The starting design was a 68-residue minibinder directed at a DUF4268 domain-containing protein from Bacteroidota, whose sequence below may represent a single domain. All structures and binding effects described here were computed, not measured.

Target: MEIETGYYLDKFQKSLDQLEKKGAFSQKNLESKVGIWLDSVVLKIQKKSWINASAKPFGEGIFFSVWLNDESLGKGKLYYNIHALKLRELKGYVIKSREFAEAFRLKFKSFENRWPNVGVRFGPLTLMEGWVDIEHEHIENLVADLAFNFLEITFIIDDLLEKGLKTQYY

Starting design: QELTEEDVELIEDIVEDAGAVAPSESVREFLKALAGATTLEEVRRLAEEAEKDGKDRRLVFFLFELFF

A model of the two together, with the target as the first chain:
């Protein structure tokens, strides 16, 4: 992704800037970053409660992604997903990764028809993944629309984590 | 440099997640080798091999993000 990297970074950053102007992320205590991960342009979205304070931000725990690279461009697809990394190590919780993924997918079922081309048949590290067709003249809006859709399902993650809180009734 | 119990659990998660999408024979053989790793050095070598060979993006992502 060499010649077009600057172009897509700019488009993803403009999408993020649109959402920040509306205060959409701050109202839900979400943080976000545009960058390059594994030769891909990525917008990542994460809440501080979804990751240990000692961890590298956007590097573990639960986060949302919208991304593309040379291969996905060749297919004409913009991808999105939710990863859940190292949940067994999330401090303050007792979480089994496979049970968390199953519980997420059960709650997510009523939202699936709002997510283009989404699938949930993965292991414990990818809670869901899907894609939309790339329309280059509208890439900023496509990225922003996907990011906005993620805001509507943040409560699923929060509710599941709350159920995993260590109890104190001893 | 021996893998901890937590490292082994991470490897198992990676193998399950990458294996869930009906991987090619090449990826299946790679996952078998990964499941047999006993040191962090072996995991690093496998991750670098996967990156160089252009193997499944999610597989490469998980290896580097979780271990390096």
């Amino acid at each position: 992704m060499e010649i077009e990297t600057g172009y897509y970074l700019d488009k993803f950053q403009k999408s993020l800037d649109q959402l920040e102007k509306k205060g959409a992320f701050s109202q839900k205590n979400l943080e976000s970053k545009v960058g390059i991960w594994l030769d891909s342009v990525v917008l990542k979205i994460q809440k501080k409660s979804w990751i240990n304070a000692s961890a590298k931000p956007f590097g573990e725990g639960i986060f949302f992604s919208v991304w593309l690279n040379d291969e996905s461009l060749g297919k004409g697809k913009l991808y999105y997903n939710i990863h859940a990394l190292k949940l067994r190590e999330l401090k303050g919780y007792v979480i089994k990764s496979r049970e968390f993924a199953e519980a997420f997918r059960l709650k997510f079922k009523s939202f699936e028809n709002r997510w283009p081309n989404v699938g949930v048949r993965f292991g414990p590290l990818t809670l869901m993944e899907g894609w939309v067709d790339i329309e280059h003249e509208h890439i900023e809006n496509l990225v922003a629309d996907l990011a906005f859709n993620f805001l509507e399902i943040t409560f699923i993650i929060d509710d599941l984590l709350e159920k995993g809180l260590k109890t104190q009734y001893y | 440099q021996e893998l901890t119990e937590e490292d082994v659990e991470l490897i198992e998660d990676i193998v399950e997640d990458a294996g869930a999408v009906a991987p090619s024979e090449s990826v299946r053989e790679f996952l078998k080798a990964l499941a047999g790793a006993t040191t962090l050095e072996e995991v690093r070598r496998l991750a670098e091999e996967a990156e160089k060979d252009g193997k499944d993006r999610r597989l490469v992502f998980f290896l580097f993000e979780l271990f390096f």

The binder met the target through helices 1 and 4. On helix 1, Glu9, Asp13 and Glu16 formed salt bridges with the target's Arg88 and Arg98, and Leu10 lay against target Lys86. Binder Asp17 hydrogen-bonded to the target loop spanning Gly123 to Thr126, while binder Ala20 and Val21 rested on target Phe122. On helix 4, Phe61, Phe62 and Leu66 covered a largely nonpolar target surface that included Leu38, Phe63, His83, Leu85 and Leu125.

Each variant was built on, and compared with, the best design so far, termed the baseline. Substitutions always refer to the binder.

## Variant 1

Arg58Val was a probable impairment to binding. The helix 4 arginine had lain against target Phe122, whereas valine made no lasting contact. The short, branched side chain presumably could not span the gap.

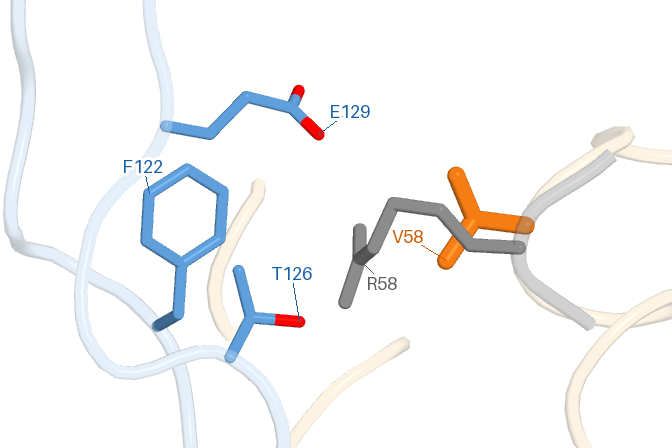
Arg58Val near target Phe122, Thr126 and Glu129, with the old side chain in gray, the new one in orange and target residues in blue. Dashes in these pictures mark polar contacts in a single prediction; the text follows the consensus of the predictions, so the two can differ.

## Variant 2

Introducing Ile14Val, Asp17Asn and Arg57Gln was predicted to lower binding sharply. Position 14 only grazed target Leu125 with either side chain. Asn17 kept most of the aspartate's hydrogen bonds but lacked its charge and its bond to the backbone of target Thr126. Gln57 bonded to target Asn69 in place of the arginine's contacts with Ser40 and Trp67. This variant alone could not apportion the loss.

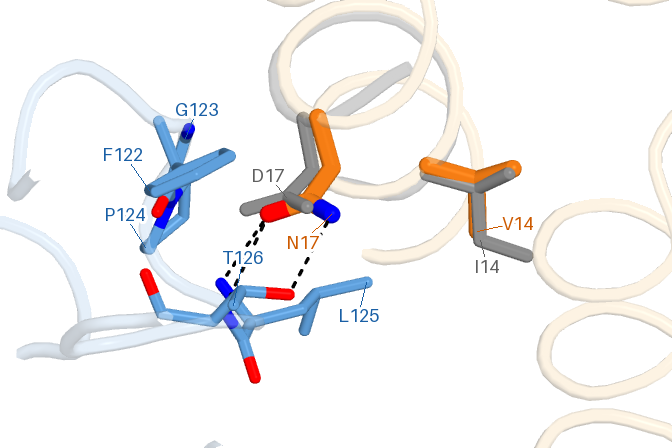
Asp17Asn and Ile14Val beside the target loop from Phe122 to Thr126.

## Variant 3

With Ala20Tyr, Arg58Tyr and Phe62Ser installed, the design was modelled as a far inferior binder. Tyr20 stayed on target Phe122 and reached Gly123, while position 58 moved from target Phe122 to Glu129. Phe62 had covered target His83, Leu85 and Leu125, but serine merely brushed Leu125. Uncovering that patch was a plausible cost, although it was not tested separately.

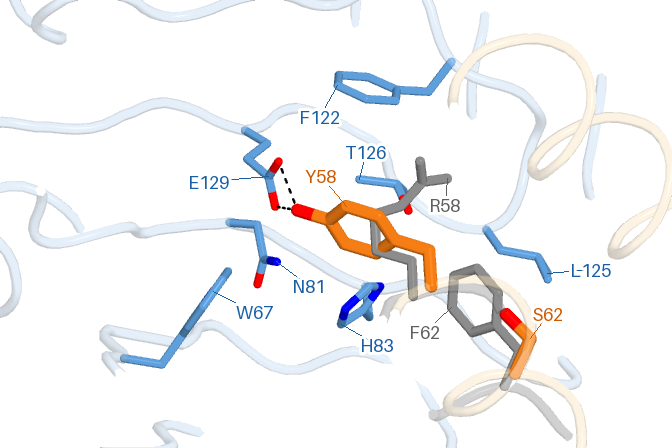
Arg58Tyr and Phe62Ser with target His83, Phe122, Leu125 and Glu129.

## Variant 4

Asp17Glu, Phe61Val and Phe62His were evaluated together, and the predicted effect on binding was unfavorable. Glu17 preserved the hydrogen bonds to the target loop. Val61 retained target Leu38 but lost Phe63, His83 and Leu85, and His62 touched only target Leu125. Nothing filled the space left by the phenylalanines, and binder Asp13 also lost its salt bridge to target Arg98. Either change, or the longer acid at position 17, may have contributed.

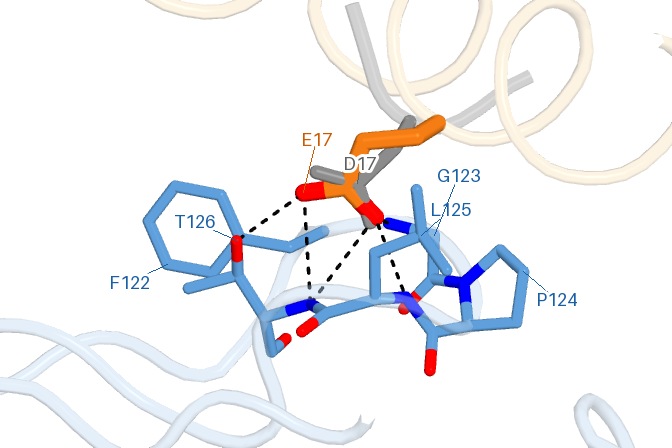
Asp17Glu at the target loop from Phe122 to Thr126.

## Variant 5

The combination of Glu16Trp, Arg57Asn and Arg58Gln probably impaired binding, according to the prediction. Trp16 spread across target Arg98, Phe122, Gly123 and Pro124 but could not keep the salt bridge to Arg98, which binder Glu12 took up. Asn57 and Gln58 made only glancing contact where the arginines had engaged target Ser40, Trp67 and Phe122. The added aromatic surface apparently did not offset these losses.

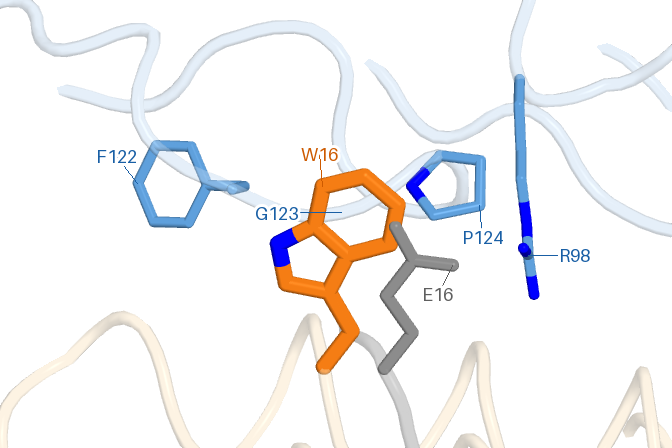
Glu16Trp with target Arg98, Phe122, Gly123 and Pro124.

## Variant 6

Introducing Glu12Met, Arg57Gln and Arg58Trp was expected to weaken binding. Glu12 had been only marginally close to target Arg98, and methionine found no stable partner. Gln57 again traded target Ser40 and Trp67 for Asn69. Trp58 left target Phe122 for a broad contact with Trp67, Asn81, His83 and Glu129. The footprint did not clearly explain the result, though the loss of both arginines may have mattered.

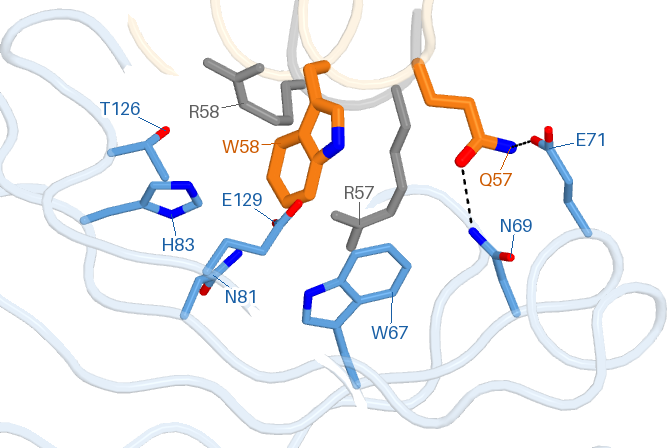
Arg58Trp and Arg57Gln with target Trp67, Asn69, Asn81, His83 and Glu129.

## Variant 7

Carrying Val60Tyr, Phe61Glu and Glu65Gly, the design was predicted to be an inferior binder. Tyr60 made firmer contact with target Leu38 than valine had. Glu61 formed a salt bridge with target Lys44 but abandoned Leu38, Phe63, His83 and Leu85, and Gly65 loosened the contact with target Gly59. A charged group probably suited this nonpolar surface poorly, and glycine also tends to destabilize helices.

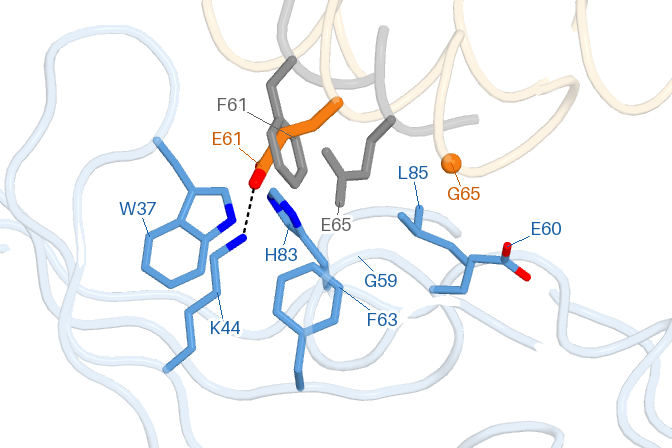
Phe61Glu and Glu65Gly with target Lys44, Gly59, Phe63, His83 and Leu85.

## Variant 8

Asp17Ser was evaluated alone, and the computed call was strongly unfavorable. The aspartate had bonded to the backbone of target Gly123, Leu125 and Thr126, and to the Thr126 side chain. With serine, the complex could not be modelled reliably, so no new contacts could be assigned. A short, neutral hydroxyl was probably unable to replace the carboxylate as an anchor.

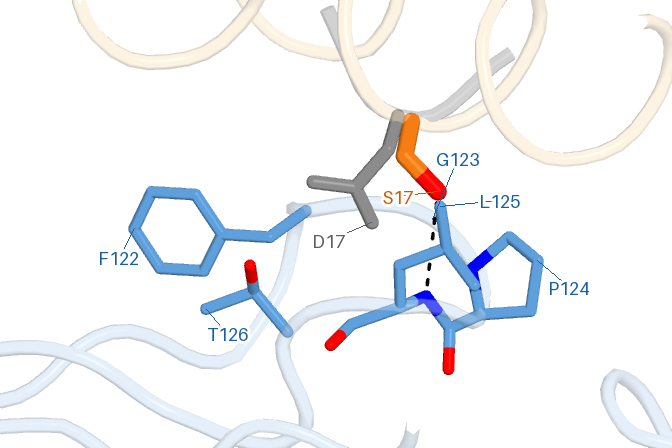
Asp17Ser and the target loop from Phe122 to Thr126.

## Variant 9

Leu66Met was a probable wash for binding, and the baseline was retained. Methionine kept the leucine's contacts with target Leu85 and Lys86, including the backbone hydrogen bond to Lys86, and also reached Leu125. The site appeared to accept either nonpolar side chain, with no evident benefit from the extra reach.

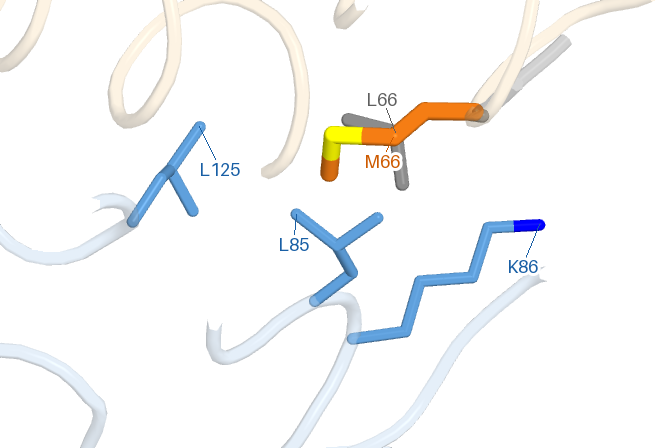
Leu66Met with target Leu85, Lys86 and Leu125.

## Variant 10

Introducing Glu16Gln was predicted to lower binding greatly. Glutamine still touched target Pro124, but the salt bridge to target Arg98 became a neutral hydrogen bond, and close packing with Arg98 and Gly123 was lost. Because the two side chains are nearly the same size, the result pointed to the value of a negative charge facing Arg98.

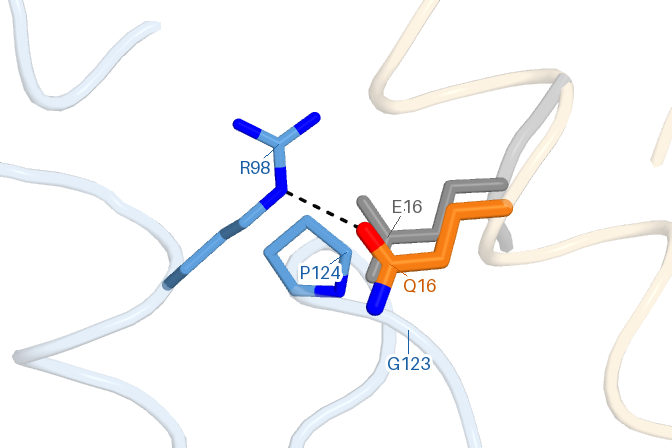
Glu16Gln with target Arg98, Gly123 and Pro124.

## Variant 11

With Glu6Val, Phe62Tyr and Leu66Lys installed, the model indicated a much poorer binder. Val6 moved into contact with target Glu89. Tyr62 kept the phenylalanine's contacts and added a hydrogen bond to target Thr126. Lys66 lost target Leu85 and the backbone bond to Lys86, while remaining beside that lysine. Replacing nonpolar contact with neighboring positive charges was a plausible liability, though not an isolated one.

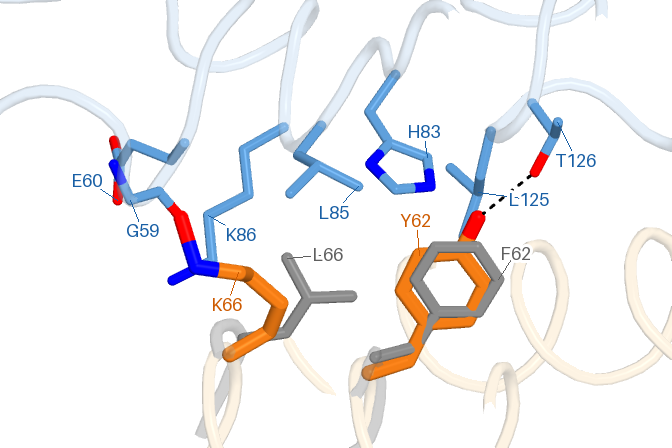
Phe62Tyr and Leu66Lys with target His83, Leu85, Lys86, Leu125 and Thr126.

## Variant 12

Asp17Asn was evaluated by itself, and the prediction was strongly unfavorable. Asparagine reproduced the aspartate's hydrogen bonds, although helix 4 lost contacts with target Phe122, Phe63 and Leu85. A carboxylate generally accepts stronger hydrogen bonds from backbone NH groups than a neutral amide does, so the loop probably favored the charge itself. This substitution could have accounted for much of the loss in variant 2.

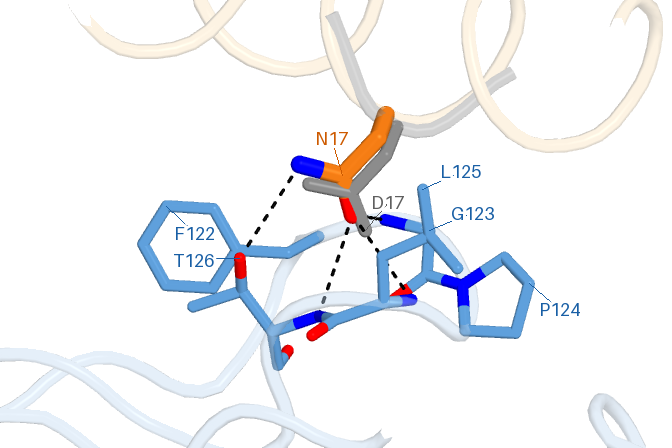
Asp17Asn against the target loop from Phe122 to Thr126.

## Variant 13

Glu65Arg was a probable impairment in the modelled complex. Both side chains rested on target Gly59, while binder Phe61 lost contact with target Phe63 and binder Arg58 gained a salt bridge to target Glu129. These shifts offered no clear explanation, although a positive charge may have been unwelcome near target Lys44.

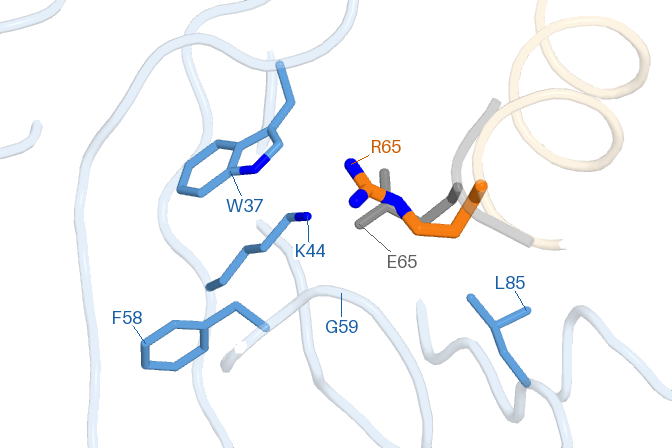
Glu65Arg with target Trp37, Lys44, Phe58, Gly59 and Leu85.

## Variant 14

Introducing Leu10Asp was predicted to raise binding, and this variant became the baseline. Leucine had lain against target Lys86, whereas aspartate formed a salt bridge with target Arg88. Binder Asp13 gave up its own bridge to that arginine, and binder Glu6 gained contact with it, including a backbone hydrogen bond. An acid apparently complemented this basic loop and helix edge better than a hydrocarbon did.

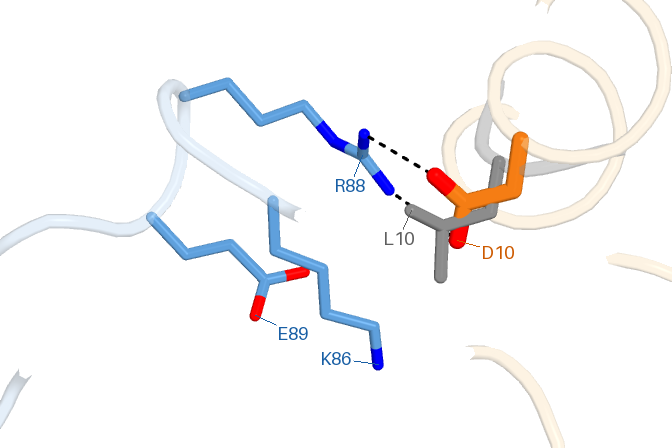
Leu10Asp with target Lys86, Arg88 and Glu89.

## Variant 15

With Phe61Val, Phe62His and Glu65Leu added to Leu10Asp, the design was predicted to be a superior binder and became the new baseline. Val61 again kept only target Leu38, but Leu65 now extended from target Gly59 to Phe63 and Leu85, surface that Phe61 had vacated. His62 held target His83, Leu85 and Leu125 and added a hydrogen bond to His83. Binder Asp13 also regained its salt bridge to target Arg88.

The same substitutions at positions 61 and 62 had appeared in variant 4, suggesting that Leu65 compensated for the smaller valine. That variant also differed at positions 10 and 17, however, so no single substitution could be credited.

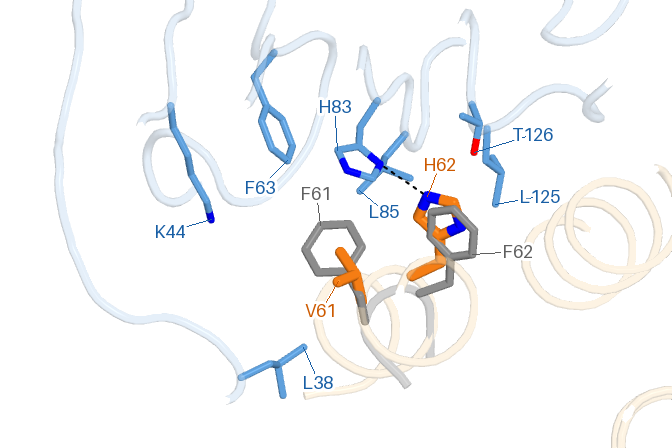
Phe62His and Phe61Val with target Leu38, Phe63, His83, Leu85 and Leu125.

## Variant 16

Glu6Asp, Glu16Asp and Asp17Glu were evaluated together, and the computed call was unfavorable. Asp6 gained a backbone hydrogen bond with target Arg88 but sat close to the like-charged target Glu89. Asp16 kept the salt bridge to target Arg98 while packing less closely against it, and Glu17 kept the loop hydrogen bonds. Since every charge was conserved, side-chain length and placement probably mattered as well.

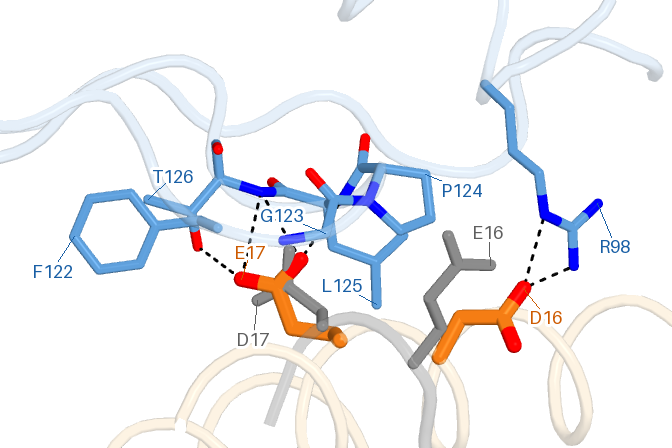
Asp17Glu and Glu16Asp with target Arg98 and the loop from Phe122 to Thr126.

## Variant 17

The combination of Glu9Tyr, Val61Asn and Leu66Asp was predicted to impair binding severely. Tyr9 remained against target Arg88 but lost the salt bridge, and Asn61 placed a polar amide on target Leu38. Asp66 made a backbone hydrogen bond to target Lys86 but lost the leucine's packing with Leu85 and Lys86. Binder Asp17 also lost its bond to the target Thr126 side chain. Any of these changes could have contributed.

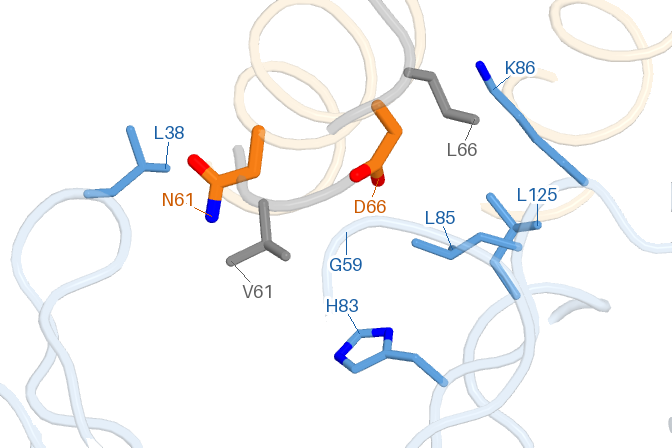
Leu66Asp and Val61Asn with target Leu38, Leu85, Lys86 and Leu125.

## Final design and target preferences

The best design was variant 15, carrying Leu10Asp, Phe61Val, Phe62His and Glu65Leu. It was predicted to bind far better than the starting design, and its interface was modelled with confidence.

Final design: QELTEEDVEDIEDIVEDAGAVAPSESVREFLKALAGATTLEEVRRLAEEAEKDGKDRRLVVHLFLLFF

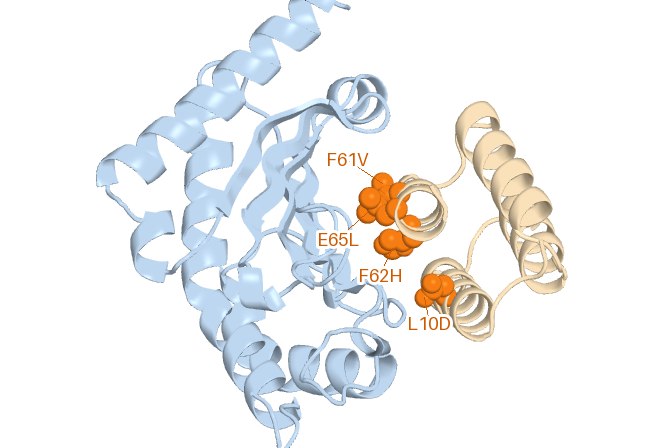
The final complex, with the target in pale blue, the binder in pale orange and side chains that differ from the start as orange spheres.

On binder helix 1, the predictions favored an acidic face. Asp17 at the target's Gly123–Thr126 loop and Glu16 opposite target Arg98 had the clearest support, since even their amide counterparts incurred large predicted losses. Asp10 was preferred to leucine, pairing with target Lys86 and Arg88 in the final model, while binder Glu9 and Asp13 also engaged Arg88. Exchanges between aspartate and glutamate appeared only in combinations, none of them favorable.

On helix 4, the predictions favored keeping the target's Leu38, Phe63, Leu85 and Leu125 covered. Binder Val61, His62 and Leu65 did this best as a set, with the histidine ring also bonding to target His83. Position 66 accepted leucine or methionine. Arg58, which reached target Phe122 and Glu129, was preferred to valine, and no variant replacing Arg57 improved on the baseline.

The predictions argued against neutralizing binder positions 16 or 17 and against arginine at 65. Less directly, they disfavored serine at 62, charged or polar residues at 61, and either charge at 66. Added contact alone was no guarantee of better predicted binding: the target appeared to want carboxylates at its basic residues and loop backbone, and mostly nonpolar cover on the adjoining surface.